Target, a liver-like fatty acid-binding protein from Diabrotica: MIPSGSYTVSDKGTFQDYLKAIGYSGDVVIFTLDVIHDGDRFTINEKHGDRVKSTTFTVGEEFDEIIMGKPVPSMASIDNDTLTIKNGDTTKTFTVTPTGLEILYKTQNASGTLIFKKD

Starting design, a 67-residue minibinder: DEELERVKKLVEEKFGAEAKNTQPPFEDIYEGRPIILYYFKVNGKKYLVNYFKDEDTIVVFKMAYSQ

Modelled complex:
Amino acid sequence: MIPSGSYTVSDKGTFQDYLKAIGYSGDVVIFTLDVIHDGDRFTINEKHGDRVKSTTFTVGEEFDEIIMGKPVPSMASIDNDTLTIKNGDTTKTFTVTPTGLEILYKTQNASGTLIFKKD
Amino acid sequence: DEELERVKKLVEEKFGAEAKNTQPPFEDIYEGRPIILYYFKVNGKKYLVNYFKDEDTIVVFKMAYSQ
Repeated sequence: MIPSGSYTVSDKGTFQDYLKAIGYSGDVVIFTLDVIHDGDRFTINEKHGDRVKSTTFTVGEEFDEIIMGKPVPSMASIDNDTLTIKNGDTTKTFTVTPTGLEILYKTQNASGTLIFKKD
Repeated sequence: DEELERVKKLVEEKFGAEAKNTQPPFEDIYEGRPIILYYFKVNGKKYLVNYFKDEDTIVVFKMAYSQ
């Protein structure tokens, strides 16, 4: 289970290549995720300084996640302490690491990782 | 602030009804273009609004699920 807490990008991994492959040319910026959950109810706050994009969901229940300017029908699942969110044809898989977490982004044609250290 | 009030006016003109901002805006990208996301409730329903500052225009999406 992902510990509730604050996680900040510590290694951009292959995420820049993933963004380019899906058609986005901006640089990866350092940001923070607040992961907050009680059982299967999650809130994930994506923080860029004072700006926060917040997504709240319950595992197993459909929700809207805002992806690149659009609300995308999404579903979350947990398997062996790994959280996977499906956003349409894309998945994000959150895996606990010794120092924080790693997110694997995956589409039919591309994948990339983004690595976070627990603050 | 001035931008929030401008976007609120655009949303109210589109719906013919009062719009209430429900959370702070967030900068994002839509089809390679910079946008600012605004969140409004209009007639009890939640909407995501993409504001294109260079054109002073909006695109509105209805949010389907409670969050």

The site lay mainly on the target's strands. One stretch offered His48, Arg51, Val52, Lys53 and Ser54. Another ran from acidic Glu62 and Asp64, past Ile66 and the loop residues Met68 and Gly69, to Lys70 and Pro71. All structures and binding changes here came from computation, with nothing measured. Each step made replacements in the binder and was compared with the current lead, initially the starting design. Replacements were carried forward only when a variant became the lead.

Step 1 was Ile29→Leu + Phe61→Leu. Ile29, in the binder's first strand, touched target Tyr24, while Phe61, in the fourth, lay against target Lys70 and Pro71. The variant was predicted to bind much more weakly, with no reliable pose. Leucine keeps the hydrophobicity of both residues, so shape probably mattered at one position or both.

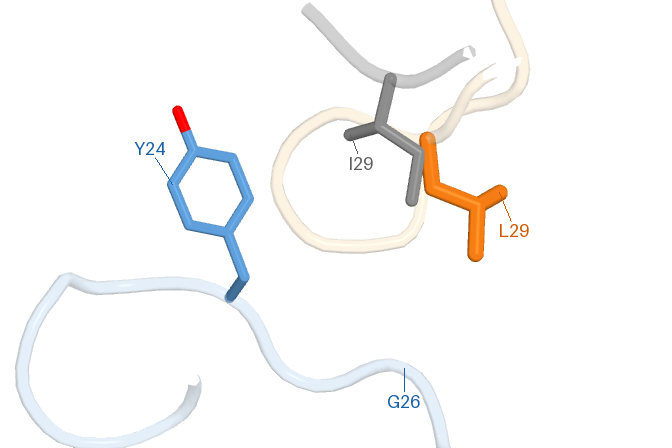
Ile29→Leu near target Tyr24 and Gly26, with the old side chain gray, the new one orange and target residues blue. Throughout, dashed lines are the polar contacts of just the one model drawn; the discussion ignores those that don't recur across predictions.

Step 2 combined Tyr39→Leu + Asn50→Tyr. Tyr39, in the second strand, only grazed target Lys53 and Ile66. Asn50, in the third, sat against target Gly69 and hydrogen-bonded to its backbone. The modelled interface deteriorated sharply, leaving no dependable placement. A small amide suits a close approach to glycine, and a bulky ring may not have fitted.

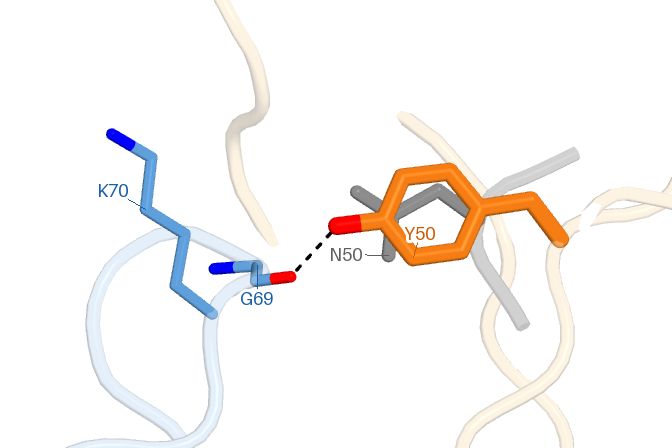
Asn50→Tyr beside target Gly69 and Lys70.

In step 3, Gly32→Pro + Tyr39→Phe + Ala64→Val altered a loop glycine without steady target contact, the same tyrosine, and a loop alanine whose backbone hydrogen-bonded to target Asp64. Predicted binding was weaker. Phe39 packed against target Ile66, Val64 kept the backbone bond, and Ile29 reached target His48. However, binder Phe26 lost target His48 and Arg51, and binder Asp28 lost its salt bridge to target Lys53. These losses elsewhere may have outweighed the new packing.

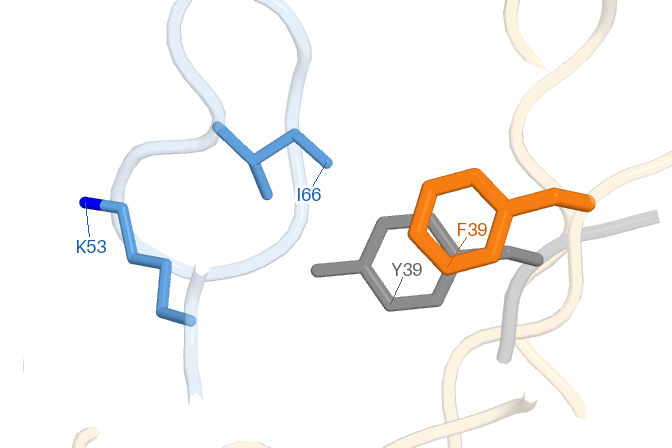
Tyr39→Phe with target Lys53 and Ile66.

Step 4 introduced Asp28→Glu + Leu48→Ile + Asn50→Asp. Besides its salt bridge, first-strand Asp28 touched target Met68 and, like Asn50, hydrogen-bonded to the target's Gly69 backbone. Leu48, in the third strand, rested on target Ile66 and Lys70. Much weaker binding was predicted, and no convincing pose emerged. These replacements look conservative, but backbone hydrogen bonds need precise geometry, and aspartate lacks asparagine's donor group.

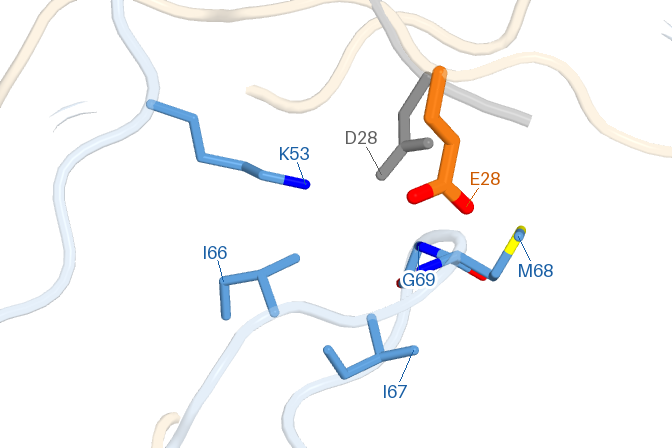
Asp28→Glu near target Lys53, Met68 and Gly69.

Step 5 paired Asp28→Glu + Phe61→Leu, involving the binder's contacts on either side of target Gly69, at Met68 and at Lys70 and Pro71. The modelled interface deteriorated greatly and could not be placed with confidence. Glutamate's extra length or the missing ring could each have been responsible.

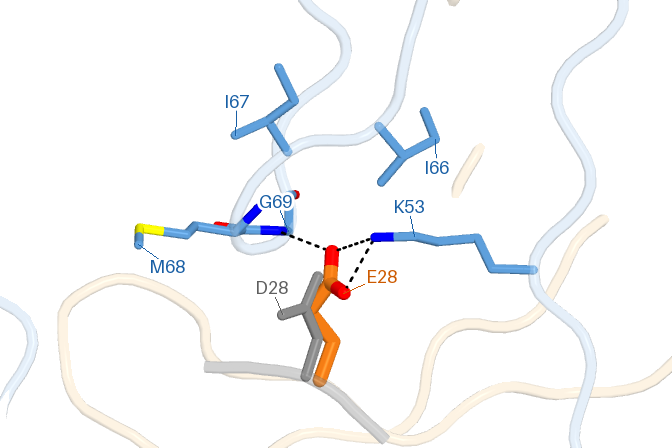
Asp28→Glu beside target Lys53, Ile66 and Gly69.

Step 6, Phe26→Ile + Phe61→Ile, exchanged two aromatic rings. Phe26, in the first strand, covered target His48, Arg51, Val52 and Lys53, while Phe61 covered target Lys70 and Pro71. The design was predicted to bind far more weakly and had no trustworthy pose. Flat rings pack well on proline and on the carbon chains of lysine and arginine, which branched isoleucine may do less effectively.

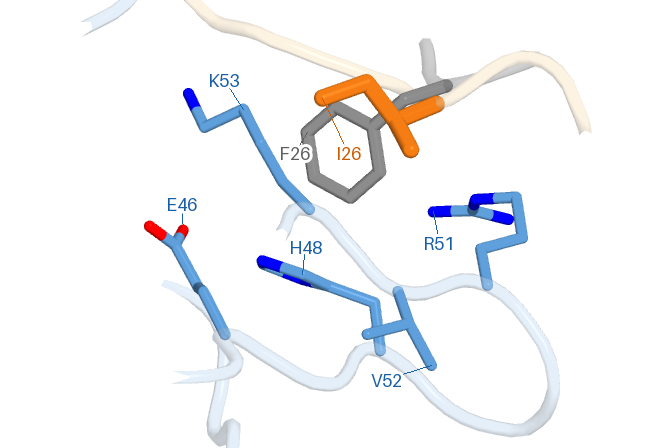
Phe26→Ile with target His48, Arg51, Val52 and Lys53.

Step 7 tested Glu27→Asp + Phe61→Asp. First-strand Glu27 packed against target Arg51 and formed a salt bridge with it, and Phe61 lay on target Lys70 and Pro71. Modelled binding weakened greatly, with no settled pose. A carboxylate near lysine might seem attractive, but it offers little to a proline ring and is costly to shield from water.

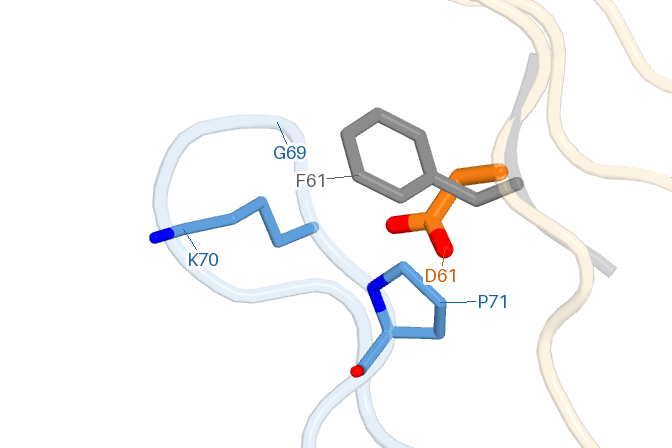
Phe61→Asp near target Gly69, Lys70 and Pro71.

Step 8 brought Glu27→Ser + Tyr30→Ser + Leu48→Tyr. Glu27 paired with target Arg51, first-strand Tyr30 lay over target Gly69 and Lys70, and Leu48 met target Ile66 and Lys70. The modelled interface deteriorated severely, and its arrangement became uncertain. Losing a charge, removing a ring and enlarging a packed side chain were all plausible causes.

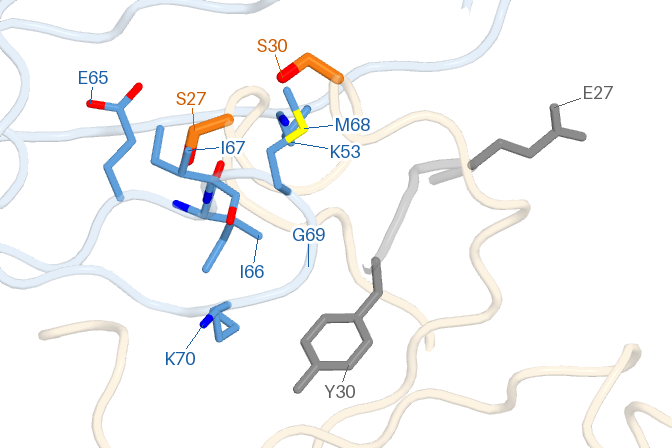
Tyr30→Ser and Glu27→Ser, with target residues including Lys53, Gly69 and Lys70.

Step 9 was Tyr39→Arg + Lys62→Pro + Tyr65→His. Tyr39 brushed target Lys53 and Ile66, and fourth-strand Lys62 brushed target Pro71. Loop residue Tyr65 packed against target Glu62, Phe63, Asp64 and Pro73, hydrogen-bonding to Glu62 and, through its backbone, to Asp64. This variant was predicted to bind more tightly and became the current lead.

Arg39 hydrogen-bonded to the target's Ser54 backbone and packed on its Ile66, which binder Met63 now also touched. Pro62 remained peripheral. His65 kept most of the tyrosine's packing and its backbone bond, but gave up Pro73 and the Glu62 hydrogen bond. The Asp28 salt bridge and Ile29's contact with target Tyr24 also disappeared. Arginine may have helped because its long chain can pack while its tip reaches a backbone carbonyl.

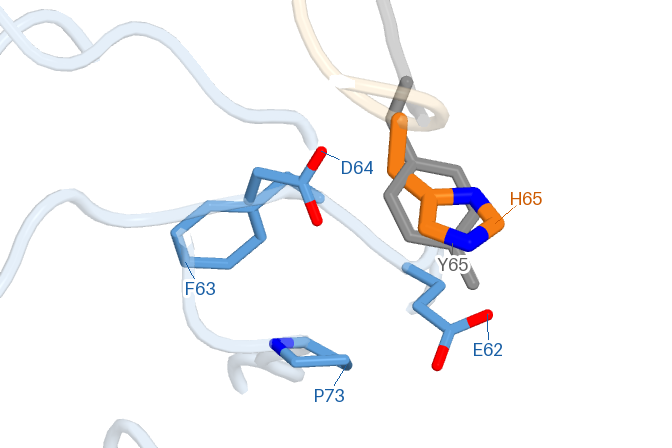
Tyr65→His with target Glu62, Phe63, Asp64 and Pro73.

Step 10, Arg39→Tyr + His65→Tyr, restored both tyrosines while retaining Pro62. Arg39 had been contacting target Ser54 and Ile66, and His65 target Glu62 through Asp64. Predicted binding became much weaker, without a reliable pose. Pro62 alone therefore seemed insufficient, pointing to Arg39, His65 or both as contributors to the earlier gain.

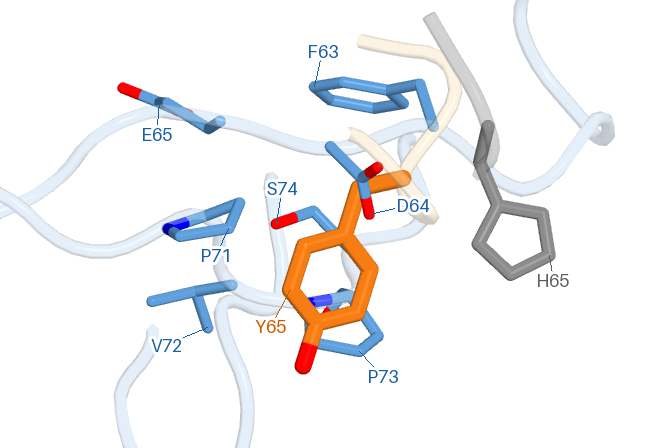
His65→Tyr near target Phe63, Asp64 and Pro73.

Step 11 made Phe26→Trp + Tyr30→Leu + Met63→Arg. The rings lay on the target's His48–Lys53 patch and its Gly69–Lys70 segment, respectively, and loop residue Met63 touched target Ile66. The modelled interface deteriorated drastically, with no credible placement. Tryptophan may have been too large, leucine too small, or arginine too polar for its spot.

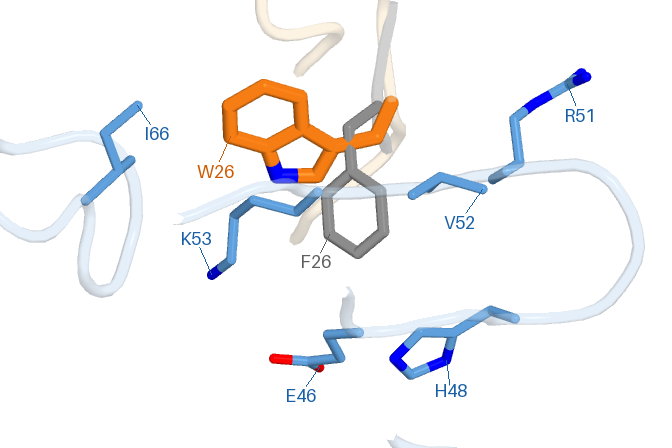
Phe26→Trp among target Glu46, His48, Arg51 and Lys53.

Step 12 combined Gln23→Tyr + Phe61→Asp + His65→Met. Loop residue Gln23 skimmed target Ser54, Phe61 rested on target Pro71, and His65 lay along target Glu62 through Asp64. Binding was predicted to be far weaker, and the pose was unresolved. Every variant lacking Phe61 had fared this way, suggesting that its ring mattered, although it was never replaced alone.

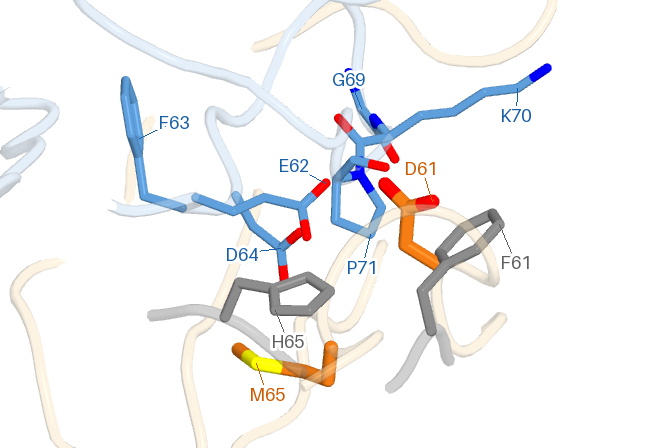
His65→Met and Phe61→Asp with target Glu62, Phe63, Asp64 and Pro71.

In step 13, the replacements were Tyr30→Phe + Ile35→Leu + Ala64→Val. Tyr30 covered target Gly69 and Lys70, second-strand Ile35 just reached Gly69, and Ala64 made the backbone bond to target Asp64. The modelled interface deteriorated greatly as the binder shifted. Phe30 and Leu35 now met target Met68, and Val64 had no steady contact. Asp28 regained its salt bridge, but binder Leu37 left target Ile66 and Asn50 stopped packing on target Gly69. Valine had kept the backbone bond in step 3, so its loss here may have followed from the shift.

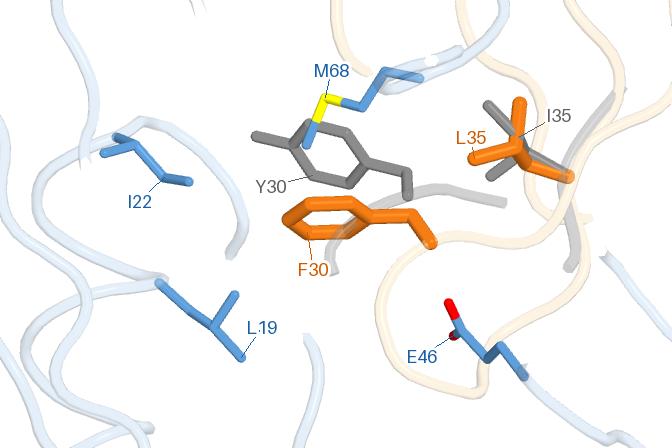
Tyr30→Phe and Ile35→Leu with target Leu19, Ile22, Glu46 and Met68.

Step 14 tried Tyr30→Trp + Met63→Leu + Ala64→Ser, at residues touching target Gly69 and Lys70, Ile66, and Asp64, respectively. The variant was predicted to bind much more weakly. Trp30 and Ser64 preserved their predecessors' contacts, and binder Glu31 gained a salt bridge to target Lys70. Leu63, however, packed on target Asp64 and Pro71 instead of Ile66. Uncovering Ile66 may have cost something, but the contacts did not readily explain so large a decline.

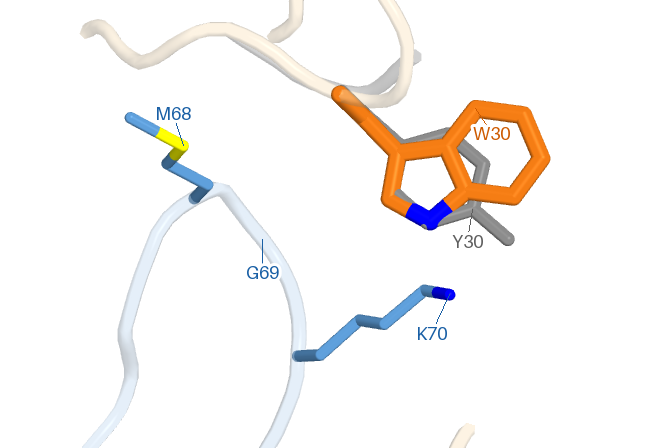
Tyr30→Trp beside target Met68, Gly69 and Lys70.

Step 15 was Leu48→Tyr + Gln67→Ser. Leu48 sat against target Ile66 and Lys70, whereas terminal Gln67 hardly reached target Thr56. The modelled interface deteriorated steeply, and no firm pose remained. Since the glutamine made so little contact, crowding by Tyr48 seemed the likelier cause, consistent with step 8.

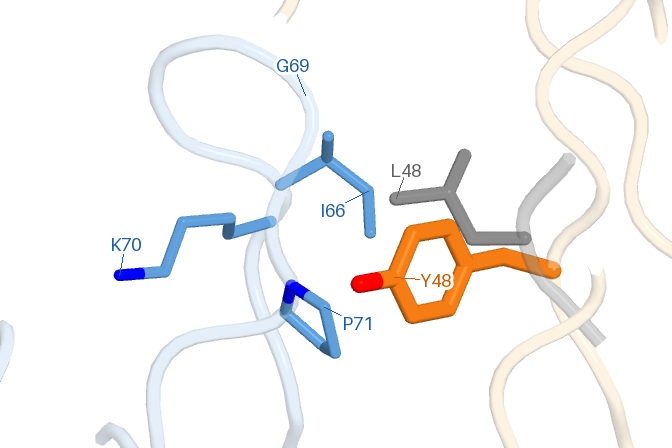
Leu48→Tyr near target Ile66, Gly69, Lys70 and Pro71.

Step 16, Glu27→Ser + Arg39→His + Asn50→Phe, addressed the salt bridge to target Arg51 and the hydrogen bonds to the target's backbone at Ser54 and Gly69. Far weaker binding was predicted, with no dependable pose. Serine lacks the charge, histidine lacks arginine's reach, and phenylalanine has no side-chain donor, so any of these links could have been missed.

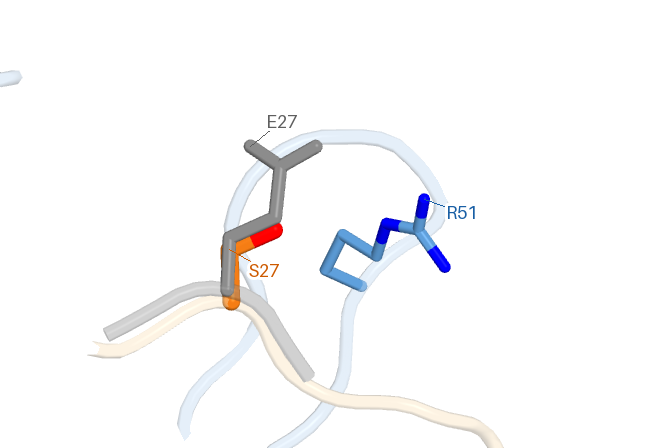
Glu27→Ser opposite target Arg51.

Step 17 paired Glu18→Lys + Glu27→Asp. Glu18 lay in a loop without steady target contact, and Glu27 formed the salt bridge to target Arg51. The modelled interface improved, making this the current lead. Asp27 kept the bridge, binder Pro25 now packed against that arginine, and Lys18 still made no steady contact. The shorter acid may have drawn the arginine closer, although an indirect effect of Lys18 remained possible. Asp27's presence here also cast suspicion on Asp61 in step 7.

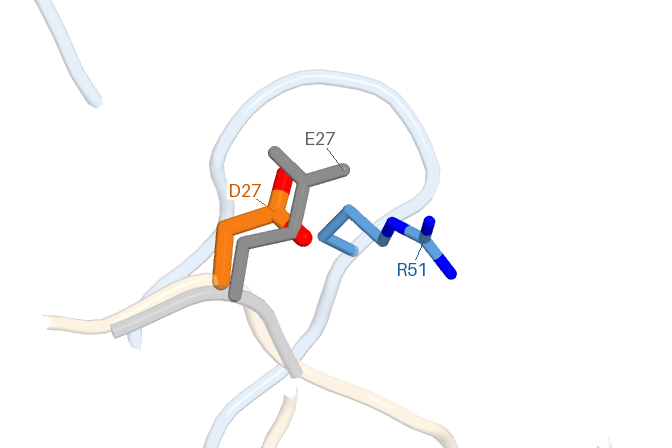
Glu27→Asp opposite target Arg51.

Step 18 introduced Phe26→Glu + Asp28→Ala + Ala64→Gly. Phe26 now touched target Glu46 as well as the His48–Lys53 patch, Asp28 met target Met68 and Gly69, and Ala64 bonded to target Asp64. The design was predicted to bind much more weakly and lacked a convincing pose. Despite the positive charges nearby, glutamate probably could not substitute for the ring's packing. Alanine also removed a hydrogen-bonding group, and glycine may have loosened the loop.

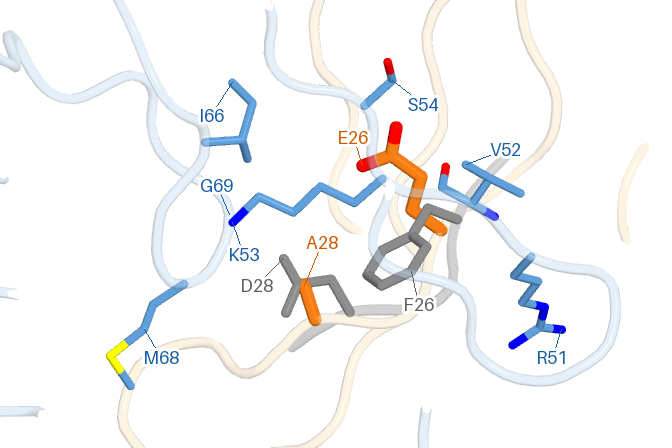
Phe26→Glu and Asp28→Ala with target Arg51, Lys53, Met68 and Gly69.

Step 19 made Thr57→Ser + Val59→Lys, both in the fourth strand and neither in steady contact with the target. The variant was predicted to bind more tightly and became the current lead. Neither new side chain made steady contact either, so the interface offered no explanation. An effect on the binder's own fold or surface charge was possible.

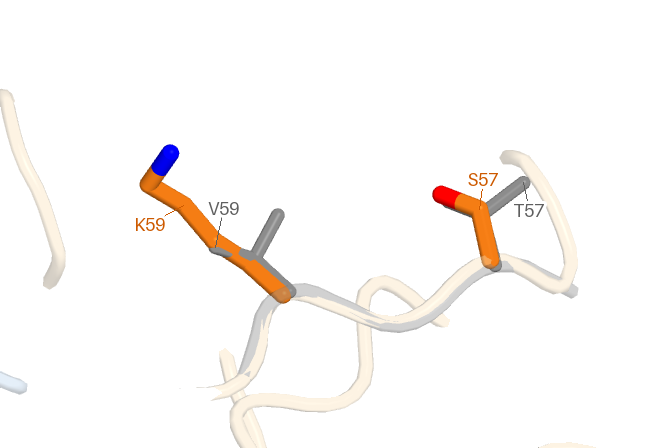
Thr57→Ser and Val59→Lys, with no target residue close enough to be drawn.

This lead was the best design overall, with a confidently modelled interface and much tighter predicted binding than the start. It carried Glu18→Lys + Glu27→Asp + Tyr39→Arg + Thr57→Ser + Val59→Lys + Lys62→Pro + Tyr65→His.

Final design: DEELERVKKLVEEKFGAKAKNTQPPFDDIYEGRPIILYRFKVNGKKYLVNYFKDEDSIKVFPMAHSQ

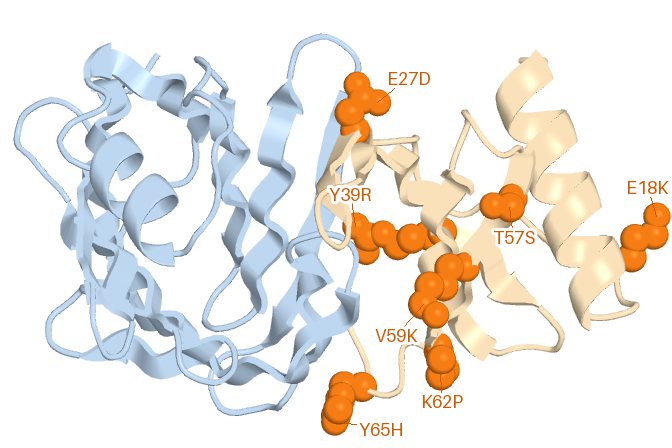
The final complex, with the target pale blue, the binder pale orange and side chains differing from the start as orange spheres.

Because replacements always came in groups, preferences at single positions remained inferences. For packing, the predictions favored phenylalanine at binder position 26 against the target's His48–Lys53 patch, phenylalanine at 61 on target Lys70 and Pro71, and tyrosine at 30 over target Gly69 and Lys70. Binder Leu37, Leu48 and Met63 supplied nonpolar cover for target Ile66.

For polar contacts, they favored an acid at binder position 27 facing target Arg51, with aspartate in the best design. Short Asp28 and Asn50 bonded to the target's Gly69 backbone, long Arg39 reached its Ser54 backbone, and Ala64 and His65 used their own backbones to hold target Asp64.

The predictions argued against exchanging the phenylalanines for aliphatic or acidic residues, putting rings at 48 or 50, and removing the charge at 27. Even similar side chains at 28, 30 and 63 appeared only in poorer designs, and an added salt bridge did not compensate when the surrounding packing changed.